Biochemist: The target is a YbhB/YbcL family Raf kinase inhibitor-like protein from Alphaproteobacteria: MRWTGKPRDSGGCHHAAMSDAFGDNEAVPVKFTKDGYNTSPPFSWGGLPDGTRELALVFEGVTPATHEPWVHWLVYKIPADAEDLPSGFKHAREPEEPMHVLQGSNGLGNVGYDGPSGTVGRTYRYRIRLFALDRAMDLEPGLDWKTFERAIKGHVLDQAELHARYERPG

The starting design is a 72-residue minibinder: MTEEEKLKFFRKVAKKLLKLRKKRDEKHSKGEKHEAKIYKNYADYLDGILADALSETKDEEVKKEIEKVLNQ

In silico complex, binder last:
């Protein structure tokens, strides 16, 4: 994932968010999907904007035909001093493991991660967005994306994106 | 979490699926085959997601109610 608020860095370097599990525009490994263990993937990042107090992440299906993304995972209240988000969060509103965060509701209404699936033999695309927030948000766990998005409006210092794909094996 | 909450969310997904299929058909009838394919692909995406979610639920009444929605 790359931050969008600083188009030119000294020396041409870009700070990015990434995953140890897959590279940008690469396939999501099966263990993080409904065809495997449905485990949330790991993410890491660097170069947060000055003033970042909290982070949030959304894992969404790319849908050019709608205004609203299909949400696979919403996680927020990630500490600003964290450099990664470990894999393996369970369905819970406020998990303590592997890290203390809040999770939102996804497109199926579950609180937490539900990984890629879809129709066999088709490639679907996903976007992971990481938000750097200018304050600690006082939000309840279990928010849906629409409610969460409204709540953080005006507080996003920058965002980074990571893209992925998945084709369910036939 | 509850079966009633699951049914509420599954209905929302099923209704969205029907809207996408309607948009697919409207675009196809206008000769807009590229856009029809986009709606088809997203409808198929949701169809697969909903099928997986239904296969994981044990409540046959939830499955019957969603089938009624999809067949209207």
């Amino acid at each position: 994932m790359r931050w969008t608020g600083k188009p030119r860095d000294s020396g041409g370097c870009h700070h990015a968010a990434m995953s140890d599990a897959f590279g940008d525009n690469e396939a999501v490994p099966v263990k993080f999907t409904k065809d495997g263990y449905n485990t949330s993937p790991p993410f890491s990042w660097g170069g947060l904007p000055d003033g970042t107090r909290e982070l949030a992440l959304v894992f969404e299906g790319v849908t050019p035909a709608t205004h609203e993304p299909w949400v696979h995972w919403l996680v927020y209240k990630i500490p600003a001093d964290a450099e990664d988000l470990p894999s393996g969060f369970k369905h819970a509103r406020e998990p303590e493991e592997p890290m203390h965060v809040l999770q939102g509701s996804n497109g199926l209404g579950n609180v937490g991660y539900d990984g890629p699936s879809g129709t066999v033999g088709r490639t679907y695309r996903y976007r992971i967005r990481l938000f750097a927030l200018d304050r600690a948000m006082d939000l309840e766990p279990g928010l849906d994306w629409k409610t969460f998005e409204r709540a953080i409006k005006g507080h996003v210092l920058d965002q980074a994106e990571l893209h992925a794909r998945y084709e369910r094996p036939g | 979490m509850t079966e009633e909450e699951k049914l509420k969310f599954f209905r929302k997904v099923a209704k969205k699926l029907l809207k996408l299929r309607k948009k697919r058909d409207e675009k196809h009838s206008k000769g807009e085959k590229h856009e029809a394919k986009i709606y088809k692909n997203y409808a198929d995406y949701l169809d697969g997601i909903l099928a997986d979610a239904l296969s994981e639920t044990k409540d046959e009444e939830v499955k019957k109610e969603i089938e009624k929605v999809l067949n209207q």

How does it sit?

Structural biologist: Every structure and outcome here is predicted, with no binding measurements behind it. The binder's second helix makes most of the contacts. Its Tyr45 lies among target Trp70, Tyr124 and Tyr126 and hydrogen-bonds to His72, while its Asp44, Asp52 and Glu56 pair with target Arg122, Arg168 and Lys34. The first helix rests against target Trp70, Leu108 and Gly109. This design is our first reference, and any design that beats the reference replaces it.

Biochemist: Binder Phe9 touches target Leu108 and Gly109, and binder Tyr45 occupies that aromatic cluster. Is binding lost with F9N+Y45V?

Structural biologist: Yes, predicted binding declines sharply, and the binder can't be placed reliably. This design alone can't tell us which edit is responsible.

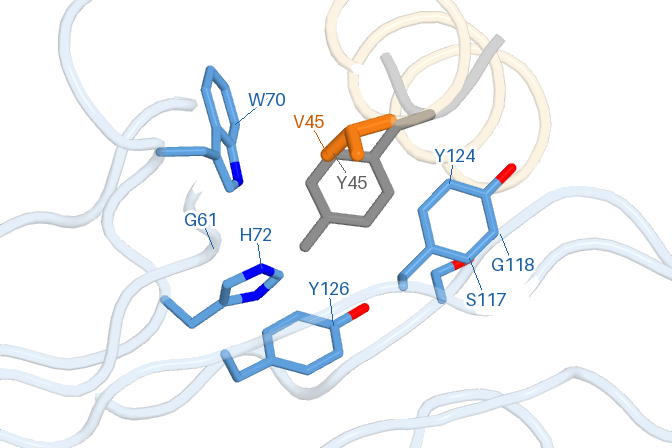
Y45V near target Trp70, His72, Tyr124 and Tyr126, with the old side chain gray, the new one orange and target residues blue. The close-ups each come from a single predicted structure, whose polar contacts are dashed; the discussion ignores those that don't recur across predictions.

Biochemist: Binder Tyr42 lies against target Thr63 and Thr66. Is Y42D expected to be affinity-enhancing or affinity-reducing?

Structural biologist: Expected to be reducing. No dependable arrangement emerges, perhaps because this design needs the ring against that loop.

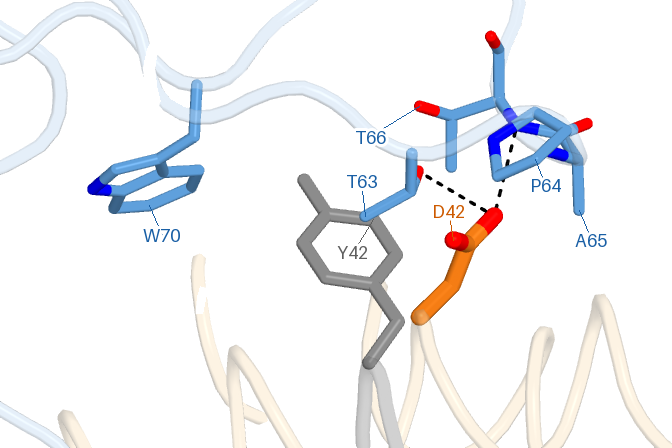
Y42D beside target Thr63, Ala65 and Thr66.

Biochemist: Binder Leu20 only grazes target Thr66, but I'm worried L20I might wreck binding. Should I be?

Structural biologist: Yes, binding is predicted to worsen, and the placement becomes uncertain. So marginal a contact doesn't explain that.

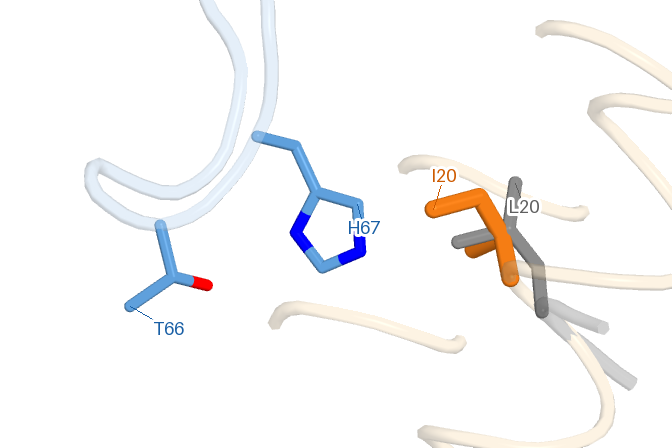
L20I beside target Thr66 and His67.

Biochemist: Is binding lost with Y45V alone, which takes the binder's ring away from target Trp70, His72, Tyr124 and Tyr126?

Structural biologist: Yes, modelled binding declines steeply, with no trustworthy pose. This edit is damaging even without F9N, probably because valine is too short to fill the site and has no hydroxyl.

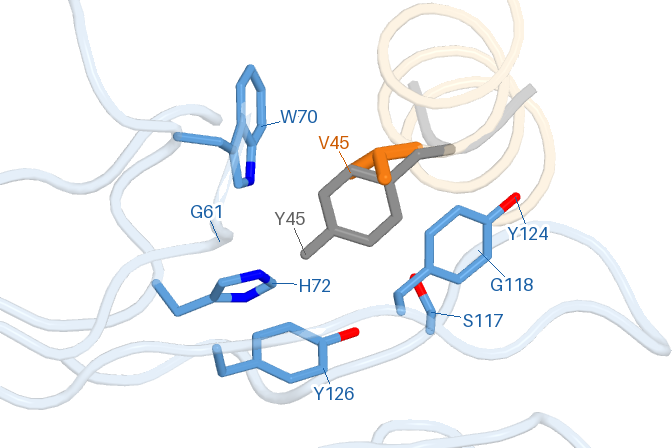
Y45V overlaid on the earlier design's pose, near target Trp70, His72 and Tyr124.

Biochemist: Back to binder Phe9, against target Leu108 and Gly109. Should F9E enhance or reduce affinity?

Structural biologist: It's expected to enhance it, so F9E enters the reference. Glu9 keeps both contacts, and binder Tyr42 gains a hydrogen bond to the backbone of target Glu68. Glutamate's carbon stem may be enough here, though the cause of the gain is unclear.

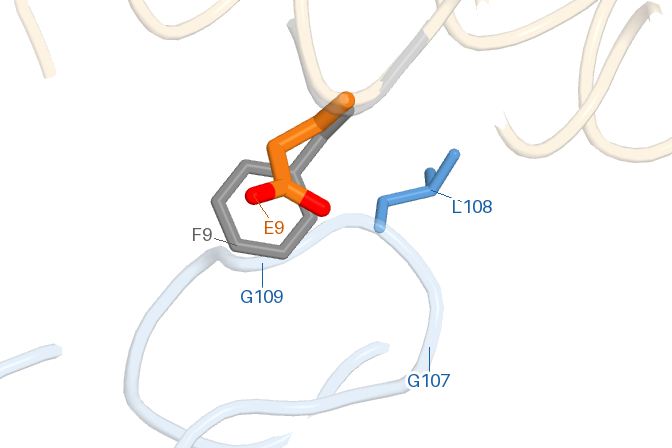
F9E beside target Gly107, Leu108 and Gly109.

Biochemist: Binder Tyr45 now touches target Gly61 as well as its earlier partners. Should I worry about Y45N?

Structural biologist: Yes, binding is predicted to worsen greatly, and the binder has no settled position. Asparagine can hydrogen-bond, but presumably lacks the reach and surface of the ring.

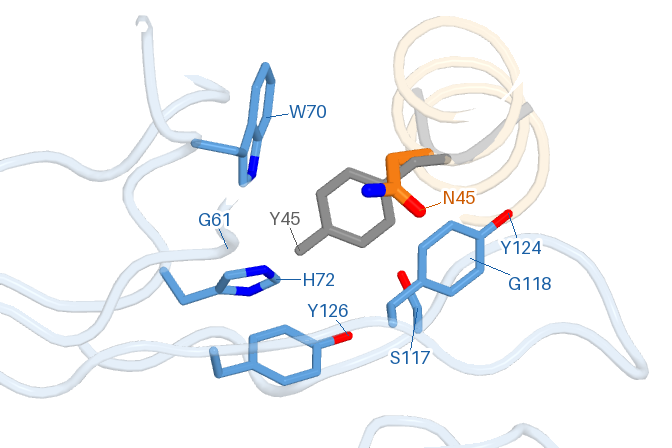
Y45N overlaid on the earlier design's pose, near target Gly61, Trp70 and His72.

Biochemist: Binder Val13 and Tyr45 both contact target Trp70. Is binding lost with V13F+Y45L?

Structural biologist: Yes, computed binding falls a long way, leaving the geometry unresolved. Losing tyrosine is the likely cause, but phenylalanine could contribute through crowding.

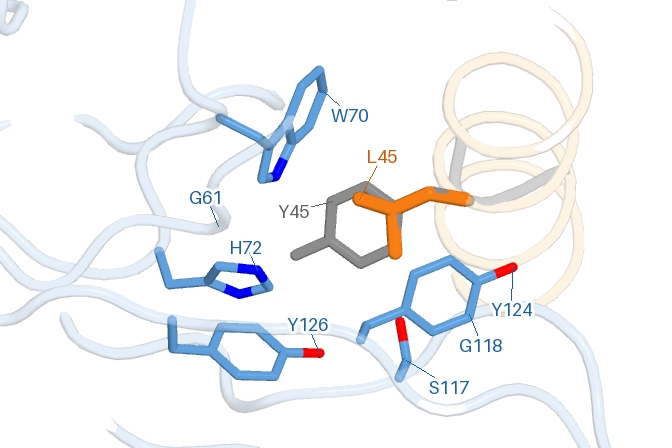
Y45L overlaid on the earlier design's pose, near target Trp70, Tyr124 and Tyr126.

Biochemist: In this reference, binder Tyr42 touches target Thr63 and bonds to the Glu68 backbone. Is Y42D expected to be enhancing or reducing here?

Structural biologist: Expected to be strongly enhancing, and it joins F9E in the reference. Asp42 contacts target Thr63 and Ala65 and hydrogen-bonds to the Ala65 backbone. Binder Leu20 now meets target Thr66, and binder Tyr45 reaches target Thr63. A short carboxylate suits backbone NH groups and may let the loop sit closer. Yet the same edit hurts with Phe9 present, a dependence the contacts don't readily explain.

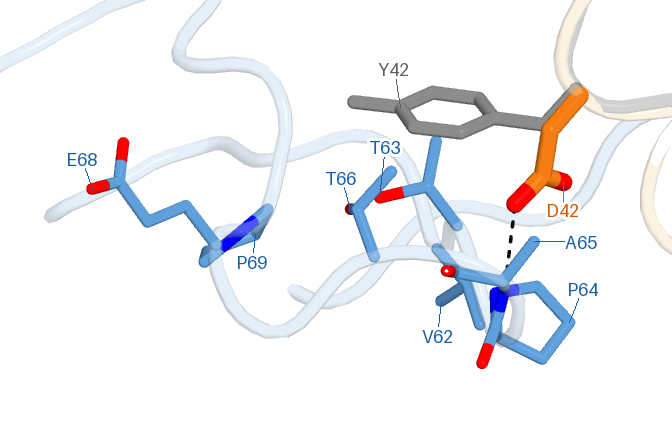
Y42D beside target Thr63, Ala65, Thr66 and Glu68.

Biochemist: Binder Asn41 hydrogen-bonds to target Arg122, and binder Gly48 just brushes target Gly118, Thr119 and Arg168. I'm worried N41Y+G48D might wreck binding. Should I be?

Structural biologist: No, it's predicted to enhance it, and both edits enter the reference. Tyr41 lies against target Pro64 and Tyr124 and bonds to the Arg125 backbone. Asp48 touches target Gly118, hydrogen-bonds to Thr119 and Tyr124, and forms a salt bridge with Arg122. Binder Lys40 also no longer sits near that arginine's like charge. Both edits seem to fill unused space, but their shares can't be separated.

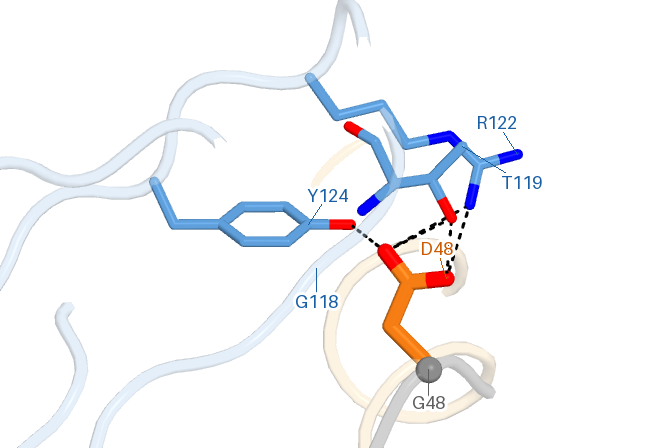
G48D among target Gly118, Thr119, Arg122 and Tyr124.

Biochemist: Binder Asp44 nestles against target Arg122 and Tyr124, and binder Tyr45 still bonds to target His72. Is binding lost with D44E+Y45F?

Structural biologist: Yes, predicted binding declines sharply. Glu44 keeps the salt bridge but loses the close packing, while Phe45 loses target His72 and Tyr126. The missing hydroxyl and the longer acid could each matter.

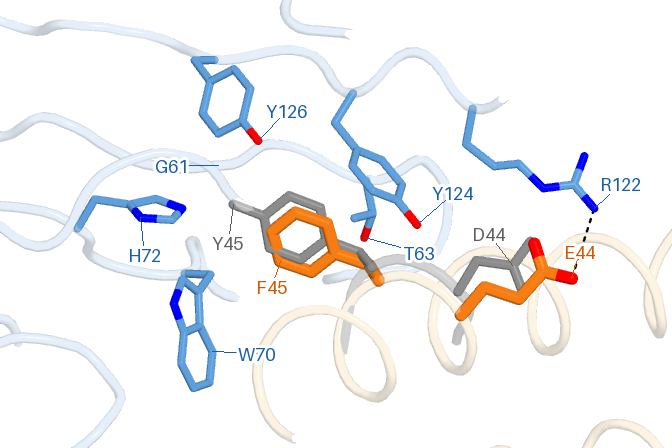
D44E+Y45F near target His72, Arg122, Tyr124 and Tyr126.

Biochemist: Take binder Asp44 alone, with its salt bridge to target Arg122. Would D44W raise or lower affinity?

Structural biologist: It's expected to lower it greatly. Trp44 still touches target Arg122 and Tyr124, but the salt bridge is gone, which suggests that bulk can't replace the charge.

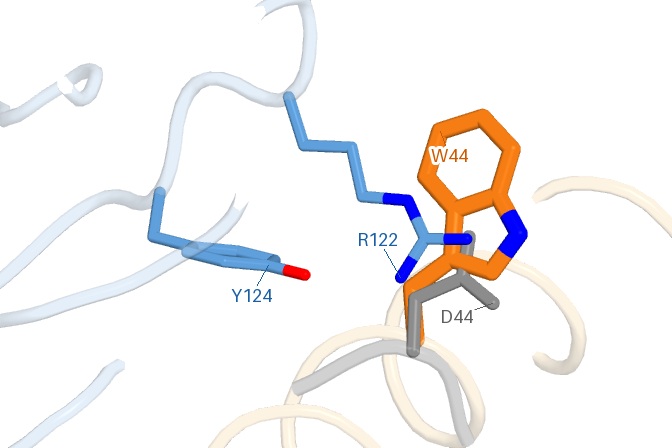
D44W beside target Arg122 and Tyr124.

Biochemist: Binder Asp52 now rests against target Lys34. Is D52V cause for worry?

Structural biologist: No, it seems to leave predicted binding about the same, and the reference keeps Asp52. Valine also touches target Lys34. Asp52 has no salt bridge in this reference, so there's probably little to lose.

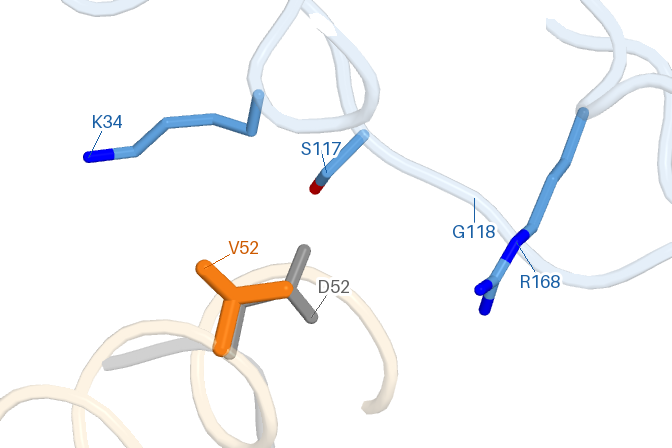
D52V near target Lys34 and Arg168.

Biochemist: Binder Tyr45 spans target Gly61, Thr63, His72 and the aromatic cluster. Is binding lost with Y45I?

Structural biologist: Yes, modelled binding declines. Ile45 retains only target Tyr124, and binder Leu20 loses target Thr66. A branched aliphatic side chain apparently can't cover the site as the flat ring does.

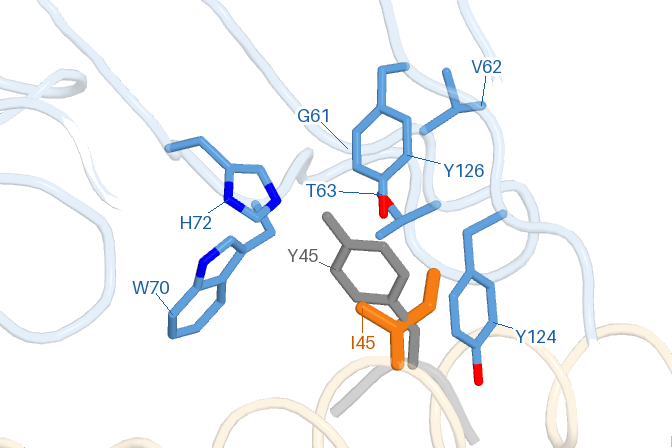
Y45I among target Trp70, His72, Tyr124 and Tyr126.

Biochemist: Binder Val13 leans on target Trp70. Is V13K expected to be affinity-enhancing or affinity-reducing?

Structural biologist: Expected to be reducing. Lys13 still reaches that tryptophan, but binder Leu46 loses it, and binder Met1 and Glu9 lose target Asn110 and Leu108, respectively. A charge may unsettle this hydrophobic patch.

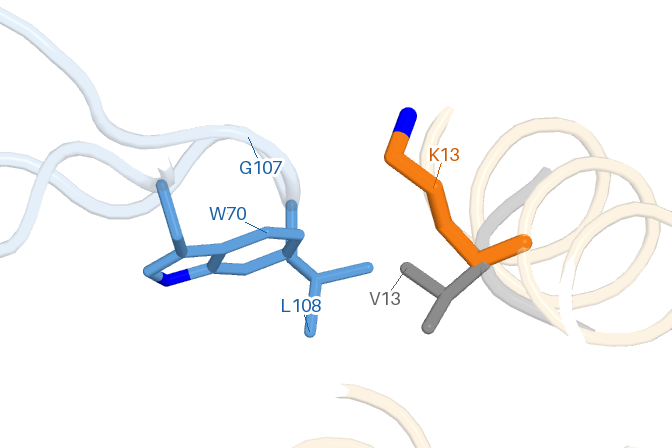
V13K near target Trp70, Gly107 and Leu108.

Biochemist: Binder Asp48 bonds to target Thr119, Arg122 and Tyr124. Should I be worried about D48Q?

Structural biologist: Yes, binding is predicted to worsen. Gln48 touches target Gly118 and Arg168, but the hydrogen bonds and salt bridge disappear. That network probably needs a short, charged side chain.

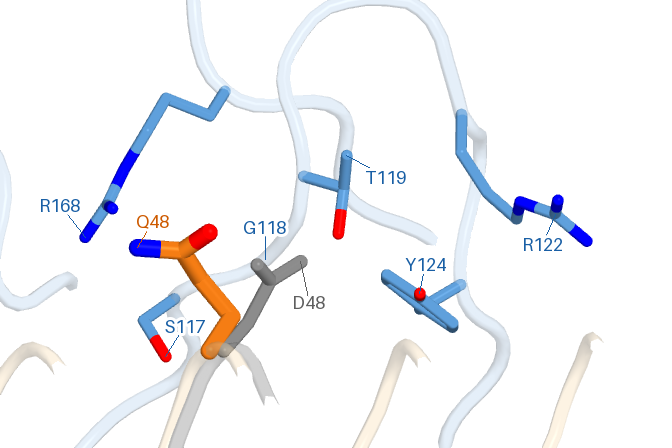
D48Q near target Gly118, Thr119, Arg122 and Arg168.

Biochemist: Binder Tyr41 contacts target Pro64, Tyr124 and the Arg125 backbone. Is binding lost with Y41E?

Structural biologist: Yes, computed binding declines. Glu41 only skims target Tyr124, and binder Ile49 loses target Leu108. The ring's packing and its hydrogen bond are likely both missed.

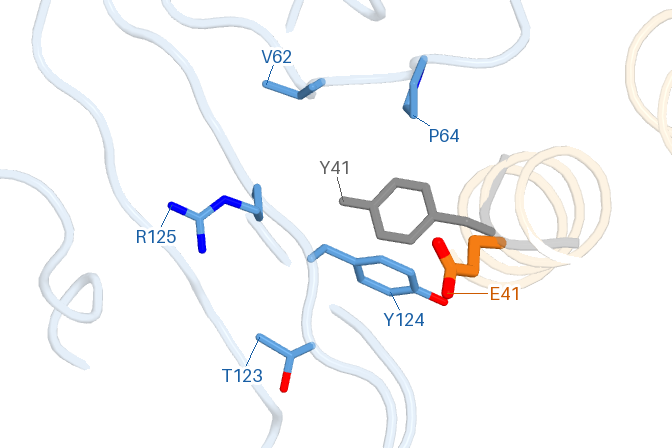
Y41E near target Pro64, Tyr124 and Arg125.

Biochemist: Which design is best overall?

Structural biologist: The one carrying F9E+N41Y+Y42D+G48D, which has a confidently modelled interface and is predicted to bind far better than the start: MTEEEKLKEFRKVAKKLLKLRKKRDEKHSKGEKHEAKIYKYDADYLDDILADALSETKDEEVKKEIEKVLNQ

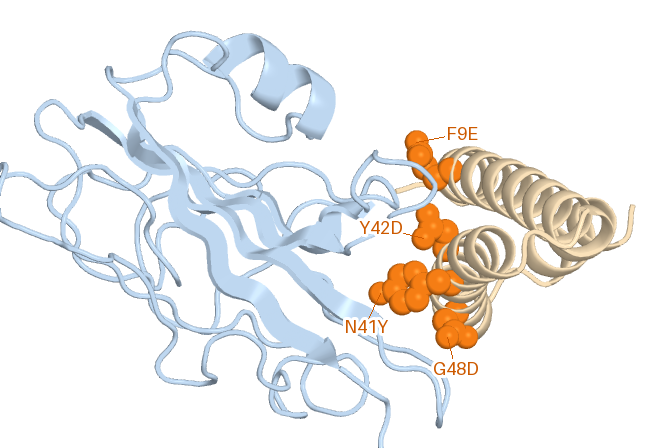
The whole final complex, with the target pale blue, the binder pale orange and the side chains that differ from the start as orange spheres.

Biochemist: So what does this target want from a binder?

Structural biologist: The predictions favor a helix anchored by Tyr45, with its ring among target Trp70, Tyr124 and Tyr126 and its hydroxyl at His72. Around it they favor aspartates at binder positions 44 and 48 facing target Arg122, and tyrosine at 41 against target Pro64 and Tyr124. Aspartate at binder position 42 suits the target's Ala65 loop, though it helps with Glu9 and hurts with Phe9. On the first helix they prefer valine to lysine at 13 and leucine to isoleucine at 20, while position 52 on the second tolerates valine.

They argue against replacing binder Tyr45, giving up the short acids at 44 or 48, putting a positive charge at 13, or trading the ring at 41 for an acid.